# Substitutions in a minibinder against a Geodermatophilus polyketide cyclase / dehydrase

The target is a Geodermatophilus protein of the polyketide cyclase / dehydrase and lipid transport family.

Target sequence: MAGVYEDSTTIAASPQEVFAYVSDVGHLPDYLPPIQEAAERPLAEGTETDPDVQDAVGVHLVGEVKGQRFENDGWFLADADARTLRWGAQTERTYGGRLDVGEDGDGARLHVRLEFGPNSPDEEMQQQSGDRDVVHEALAATLQSVKQQLEGTGGKVLPPEPPGDVPPPSDA

Starting binder sequence: GPPPRRFRFRIEKDGKVIDKELDAKSFVKFIKDLLKNGEDSNSKITVRIDNAFFILFLWLLEYL

Predicted structure:
């Protein structure tokens, strides 16, 4: 098993509301600031060789990081009855992410699990970050962003800050 | 052990397209170099990544 990262948060909204929000591709830009556009698309013809994802929808992402435009394609597989969502790259079947939304009193618990393949770019970025767990920091920030969007009025809360990319003051 | 995974990506600049395939270490270095130089360019560079898709991936690039 390669890198596995998990985290959870509670959200003061019903599990149905939470799942409808996080499984709606159109909301990705709301809680993932680098994403500028997200749209459902038919799965690319090449992904039909992966039977587990044949029922999935394709997802096209456009983002911007430090002035550069990035595009990704992946897939989402939603199960509204189980309140689970799985996702991954169009040419990757084994590794990817999943979430589930459970009950927590009158609200919900959102749990996310990320699973990176060996020698992935994500694991390489994690290794280059020294003793910082930047993957978990980004995951935790994302969960808090979803929580704030669903519990607040949306758009009025300060966006989560990415973890610092500047050396600690004692080094600088 | 299994062969290192290779990552295919496409760079589009001024209507021209270049395809690359790199291991993860080389890919991260290439992206770091690209991001270091990108804000000064009058031409937008679009990077398309075919076999890495994670909701958080773009956010992680902010840490490079």

Every structure and every verdict on binding here comes from computed prediction, not from measurement.

1. Is the D50Y mutant predicted to improve on the starting binder? Yes, and it becomes the parent sequence. Asp50, in a binder loop, only grazes the target's Ala89, Gln90 and Thr91, whereas Tyr50 makes a backbone hydrogen bond to Thr91. The neighboring Asn51 also reaches the target's Glu92. Because the new bond uses the backbone, the gain may reflect a better-seated loop more than the ring itself.

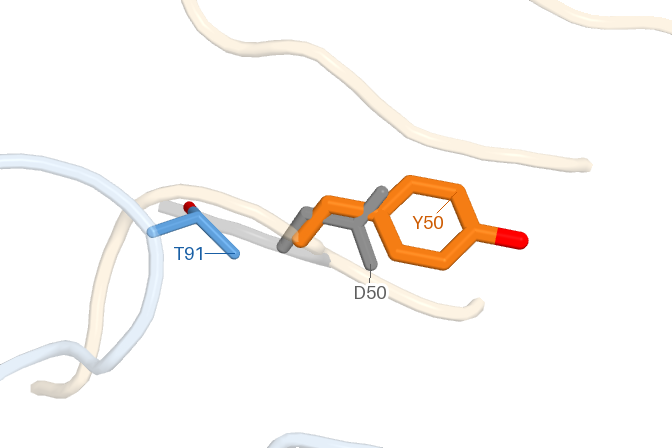
D50Y beside the target's Thr91, with the old side chain in gray, the new one in orange and target residues in blue. In every panel, a dashed line is a polar contact in that particular model; the text goes by what most predictions agree on, which may be fewer bonds.

2. Do R48Q and I49Y together make a better binder? No, a worse one is predicted. Arg48, on the binder's third strand, forms salt bridges with the target's Glu71 and Asp73, which neutral glutamine cannot do. Tyr49 keeps a backbone bond to the target's Asn72 but loses the one Ile49 makes to Glu71. Either loss could loosen the pairing of the two proteins' strands.

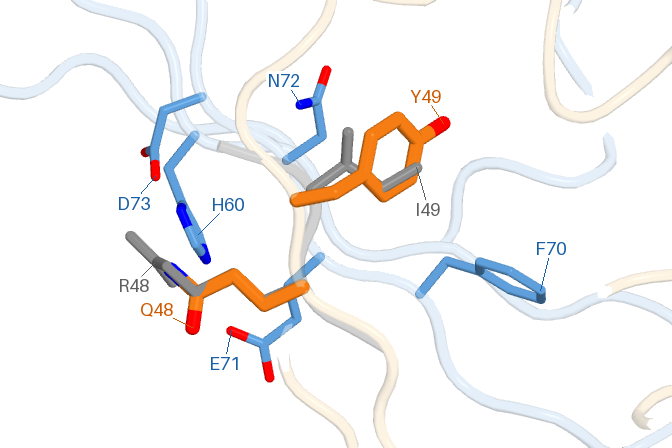
R48Q and I49Y with the target's His60, Phe70, Glu71, Asn72 and Asp73.

3. Do E39F and F53L impair binding? Yes, predicted binding suffers. The binder's Glu39, in its first helix, hardly reaches the target, and Phe39 finds no steady partner. Phe53, in a binder loop, fills a pocket lined by target residues including Val59, Leu61, Phe76 and Trp87, while Leu53 lies against Gly96 and Phe116 instead. The vacated pocket is the likelier cause, though this mutant does not separate the two changes.

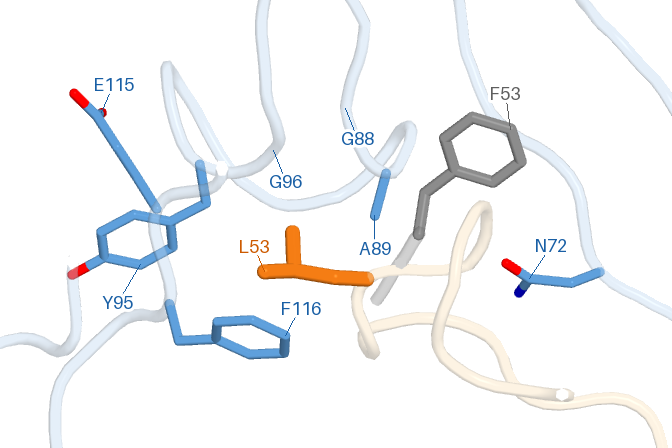
F53L with target residues including Asn72, Gly88, Ala89, Gly96 and Phe116.

4. Should we worry that K25R might wreck binding? No, it seems to leave predicted binding alone. Lys25, in the binder's first helix, rests against the target's Glu124, and Arg25 adds a salt bridge to it. Such pairs often yield little when water competes for the charges, which may apply here. The parent sequence keeps lysine.

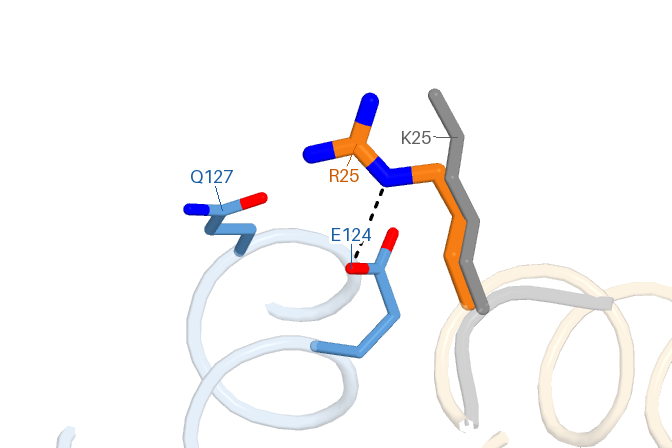
K25R with the target's Glu124 and Gln127.

5. Is the T46V and V47L mutant an improvement over the parent sequence? No, it is a predicted step backward. Both positions lie on the binder's third strand. Val46 touches the target's Arg69 and Glu71 just as threonine does, and Leu47 retains valine's backbone bonds to those residues and its contact with Phe70. These unchanged contacts do not explain the decline.

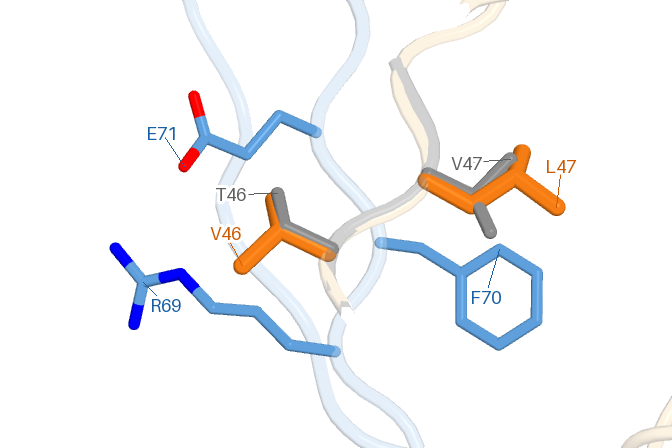
T46V and V47L with the target's Arg69, Phe70 and Glu71.

6. Do F54S and L58M make a better binder? Yes, in the prediction they do, and both enter the parent sequence. In the binder loop, Phe54 lies against the target's Phe116 and Pro121. Ser54 keeps Phe116, adds Tyr95 and hydrogen-bonds to Asp122. In the binder's second helix, flexible Met58 retains leucine's contacts with the target's Pro34, Gly63 and Phe70, trading Val65 for Leu61. The new polar bond is a plausible benefit, but either substitution could be responsible.

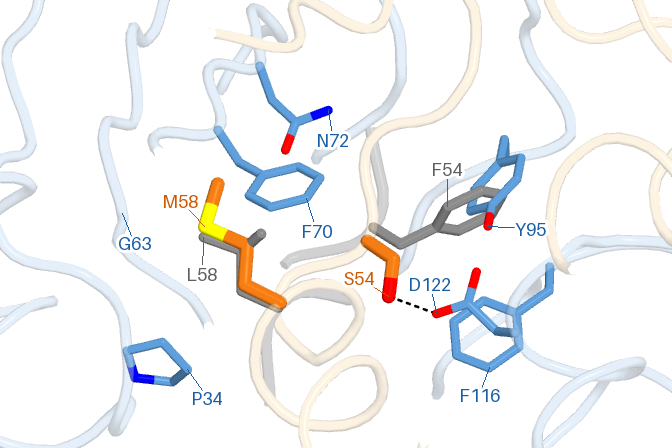
F54S and L58M with target residues including Pro34, Phe70, Tyr95, Phe116 and Asp122.

7. Does S54K impair binding? Yes, the model has it weakening. Lys54 forms a salt bridge with the target's Asp122 but gives up serine's contacts with Tyr95 and Phe116. The binder's Arg5 also loses its hydrogen bonds to the target backbone from Phe116 to Pro118. A long, charged side chain probably fits this spot less well than a small hydroxyl, despite the complementary charge.

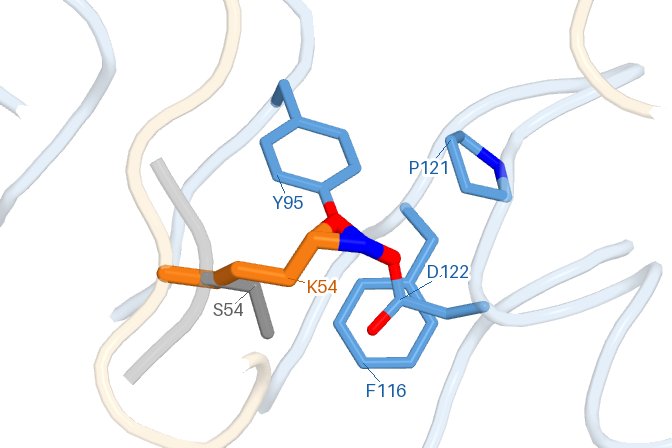
S54K with the target's Tyr95, Phe116, Pro121 and Asp122.

8. Is there reason to fear that Y63E ruins binding? No, predicted binding stays about the same. Tyr63, at the end of the binder's second helix, touches the target's Val134, while Glu63 has no lasting partner. That peripheral contact appears dispensable, although removing it brings no advantage and tyrosine stays.

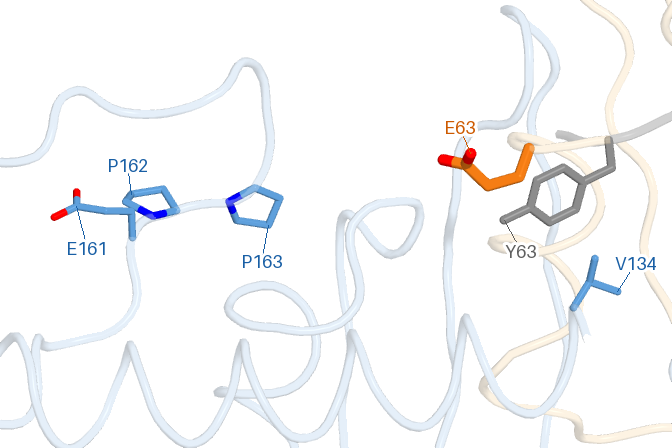
Y63E with the target's Val134, Glu161, Pro162 and Pro163.

9. Does the I45A and W59Y mutant improve on the parent sequence? Yes, it is a predicted improvement, and both substitutions carry forward. Ala45, just before the binder's third strand, sheds isoleucine's side-chain contact with the target's Gln68 but keeps the backbone bonds to Gln68 and Arg69. In the second helix, Tyr59 retains tryptophan's contacts with the target's Pro33, Pro34 and Ala138, loses Ala141, and gains Leu32 and Pro159. The smaller ring may suit this proline-rich patch, though its effect cannot be separated from that of Ala45.

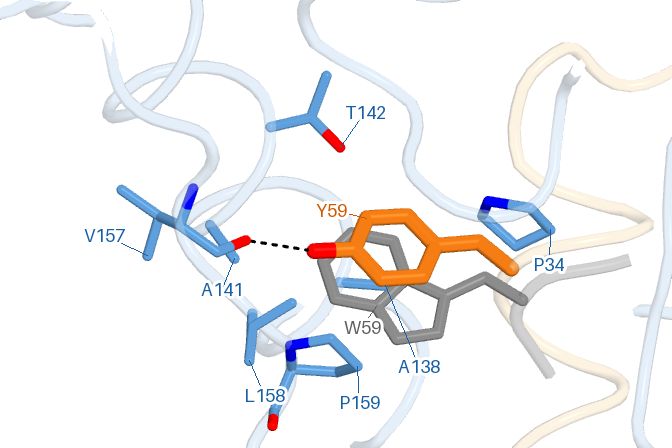
W59Y with target residues including Pro34, Ala138, Ala141 and Pro159.

10. Does F57M make this a better binder? No, it is predicted to be about as good, so phenylalanine remains. Phe57, in the binder's second helix, touches Pro121 and Met125 on a target helix, whereas Met57 reaches only Pro121. A nonpolar side chain seems sufficient here, even without a ring.

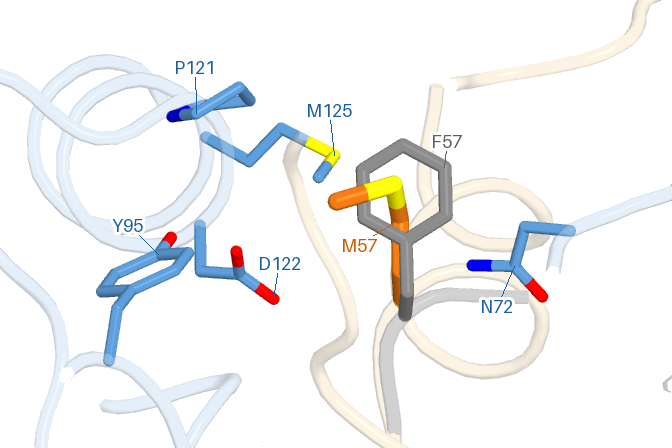
F57M with target residues including Pro121, Asp122 and Met125.

11. Do A45S and F53L harm binding? Yes, predicted binding is far worse. The binder's Ser45 preserves alanine's backbone bonds and adds a hydrogen bond to the target's Gln68. Leu53 abandons the pocket around the target's Val59, Leu61, Phe76 and Trp87, making a backbone bond to Asn72 and touching Pro121 instead. As in mutant 3, leucine fails to stand in for the ring, which probably drives the loss, although serine may contribute.

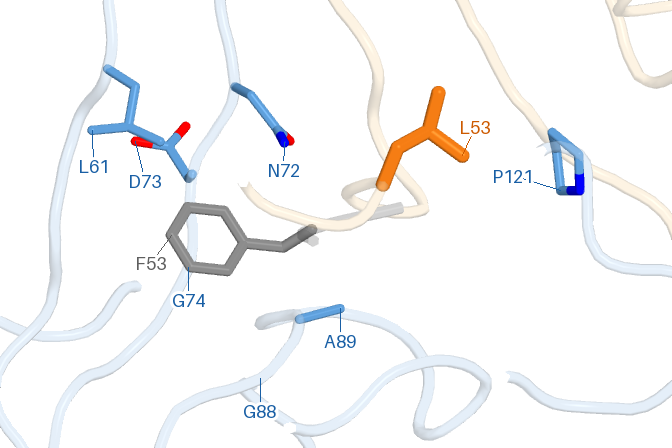
F53L with target residues including Leu61, Asn72, Gly74, Gly88 and Pro121.

12. Should we be concerned about E62F? Yes, binding is predicted to worsen. Glu62, in the binder's second helix, touches the target's Val65, and Phe62 keeps that contact while adding Pro34. Farther off, the binder's Asn51 and Ala52 lose the target's Thr91 and Tyr95. The bulky ring may shift the binder, but its own contacts do not account for the result.

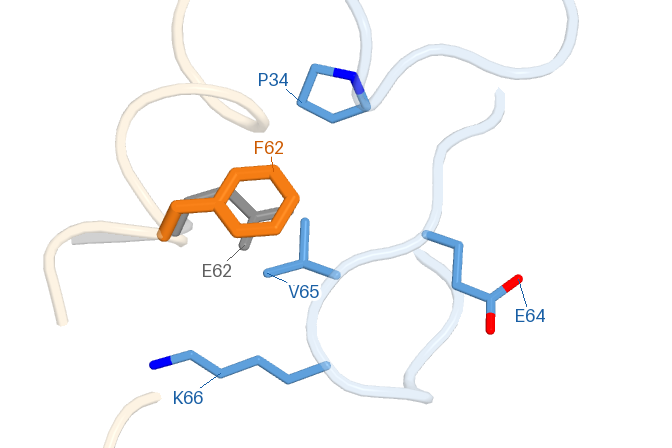
E62F with the target's Pro34, Glu64, Val65 and Lys66.

13. Is the A24K mutant an advance on the parent sequence? No, the prediction puts it on par, and alanine stays. Ala24, in the binder's first helix, sits against the target's Ser120 and Pro121. Lys24 also reaches Asn119 and Glu124 and hydrogen-bonds to the backbone of Pro118. Meanwhile the binder's Arg5 loses its bonds to Phe116 and Pro118, so gains and losses may cancel.

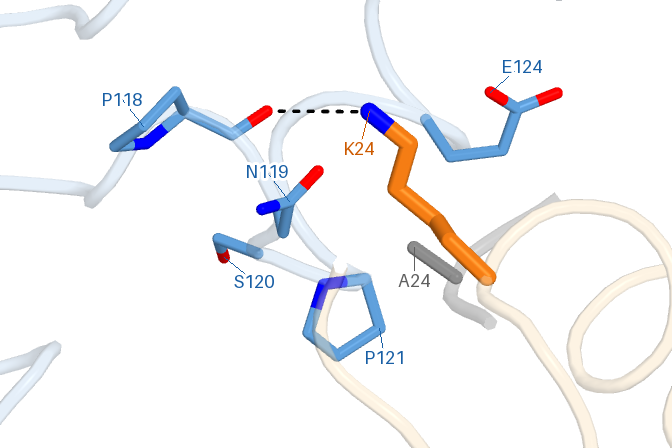
A24K with the target's Pro118, Asn119, Ser120, Pro121 and Glu124.

14. Do R48K and S54F yield a better binder? No, the modelled binder is worse. On the binder's strand, Lys48 preserves arginine's salt bridge with the target's Asp73 and also touches Glu71. In the loop, Phe54 contacts the target's Tyr95 and Phe116 but cannot make serine's hydrogen bond to Asp122. Together with mutants 6 and 7, this suggests that serine suits position 54, although Lys48 may share the blame.

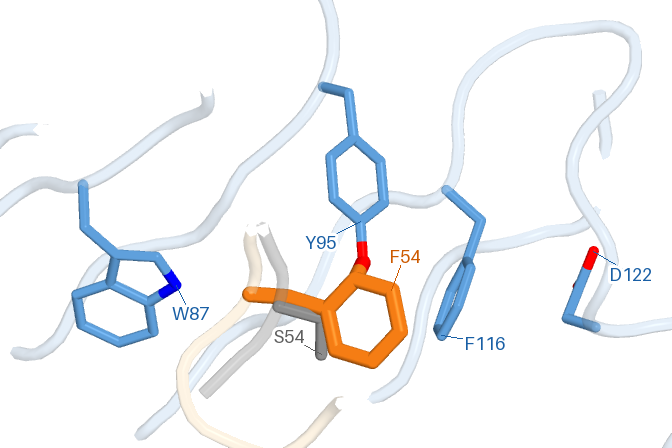
S54F with the target's Trp87, Tyr95, Phe116 and Asp122.

15. Do G38L and Y50N impair binding? No, predicted binding is left intact, and the parent sequence stands. In the binder's first helix, Leu38 makes fuller contact with the target's Gln68 than glycine does, while nearby Leu35 loses the target's Val65 and Lys66. Asn50 retains tyrosine's backbone bond to the target's Thr91. This fits the idea that position 50 needs no ring, unless Leu38 masks a cost.

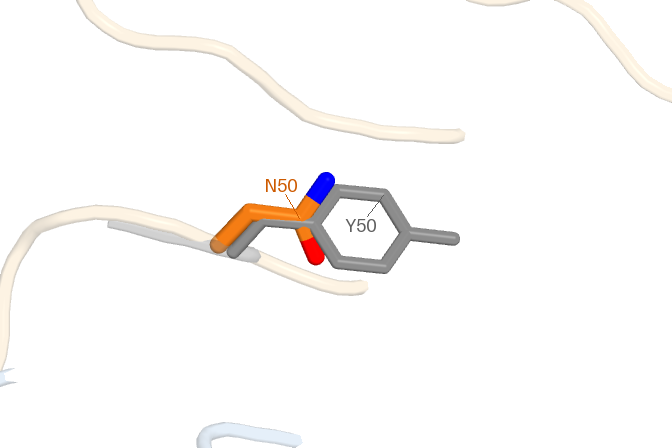
Y50N, with no target residue close enough to be drawn.

16. Might F53A undermine binding? Yes, it is expected to weaken it. The binder's Ala53 touches only the target's Asn72, giving up all of phenylalanine's pocket contacts, from Val59 and Leu61 to Trp87 and Ala89. This substitution comes alone, so it shows directly that Phe53 matters to the prediction, most likely by filling a nonpolar cavity.

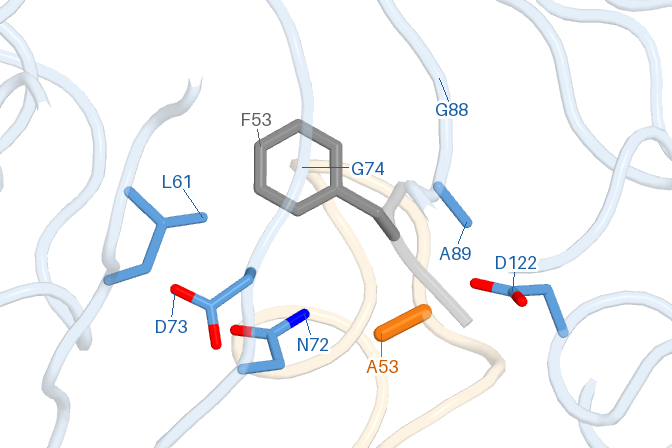
F53A with target residues including Leu61, Asn72, Gly74, Gly88 and Ala89.

17. Is the L35K mutant an improvement over the parent sequence? No, it is a computed setback. Leu35, in the binder's first helix, nestles against the target's Val65, Lys66, Gln68 and Phe70. Lys35 leaves them for a salt bridge with Asp165 in the target's tail. That ion pair apparently cannot repay the lost hydrophobic contact.

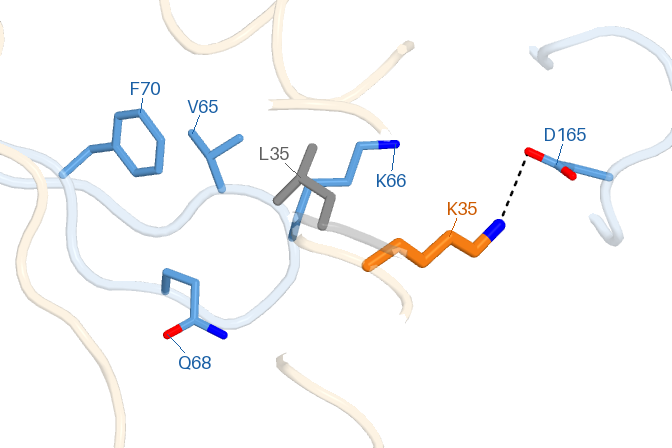
L35K with the target's Val65, Lys66, Gln68, Phe70 and Asp165.

The best design overall is mutant 9, which carries I45A, D50Y, F54S, L58M and W59Y. It is predicted to bind far better than the starting binder, and its interface is modelled with confidence.

Final binder sequence: GPPPRRFRFRIEKDGKVIDKELDAKSFVKFIKDLLKNGEDSNSKATVRIYNAFSILFMYLLEYL

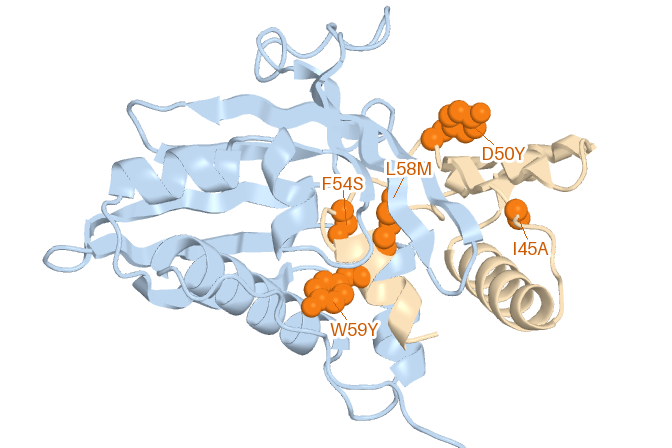
The whole final complex, with the target in pale blue, the binder in pale orange and the side chains that differ from the start as orange spheres.

For this target, the predictions favor a binder with phenylalanine at position 53, filling the target pocket lined by Val59, Leu61, Phe76 and Trp87, and a small serine at 54, bonded to the target's Asp122. They favor leucine at 35 against the target's Val65 and Phe70. Binder residues 45 to 49 pair through their backbone with the target strand from Gln68 to Glu71, and fare best with Thr46, Val47, Arg48 and Ile49 retained. Ala45, Met58 and Tyr59 belong to favored pairs of substitutions, with the last two covering the target's surface around Pro34. At position 50, tyrosine is preferred to aspartate, and asparagine may also serve.

Binder positions 24, 25, 57 and 63 tolerate the substitutions tried without a predicted gain. The predictions argue against shrinking Phe53, placing lysine at 35 or 54, or putting phenylalanine at 62. Above all, they discourage giving up a snug fit for a new salt bridge.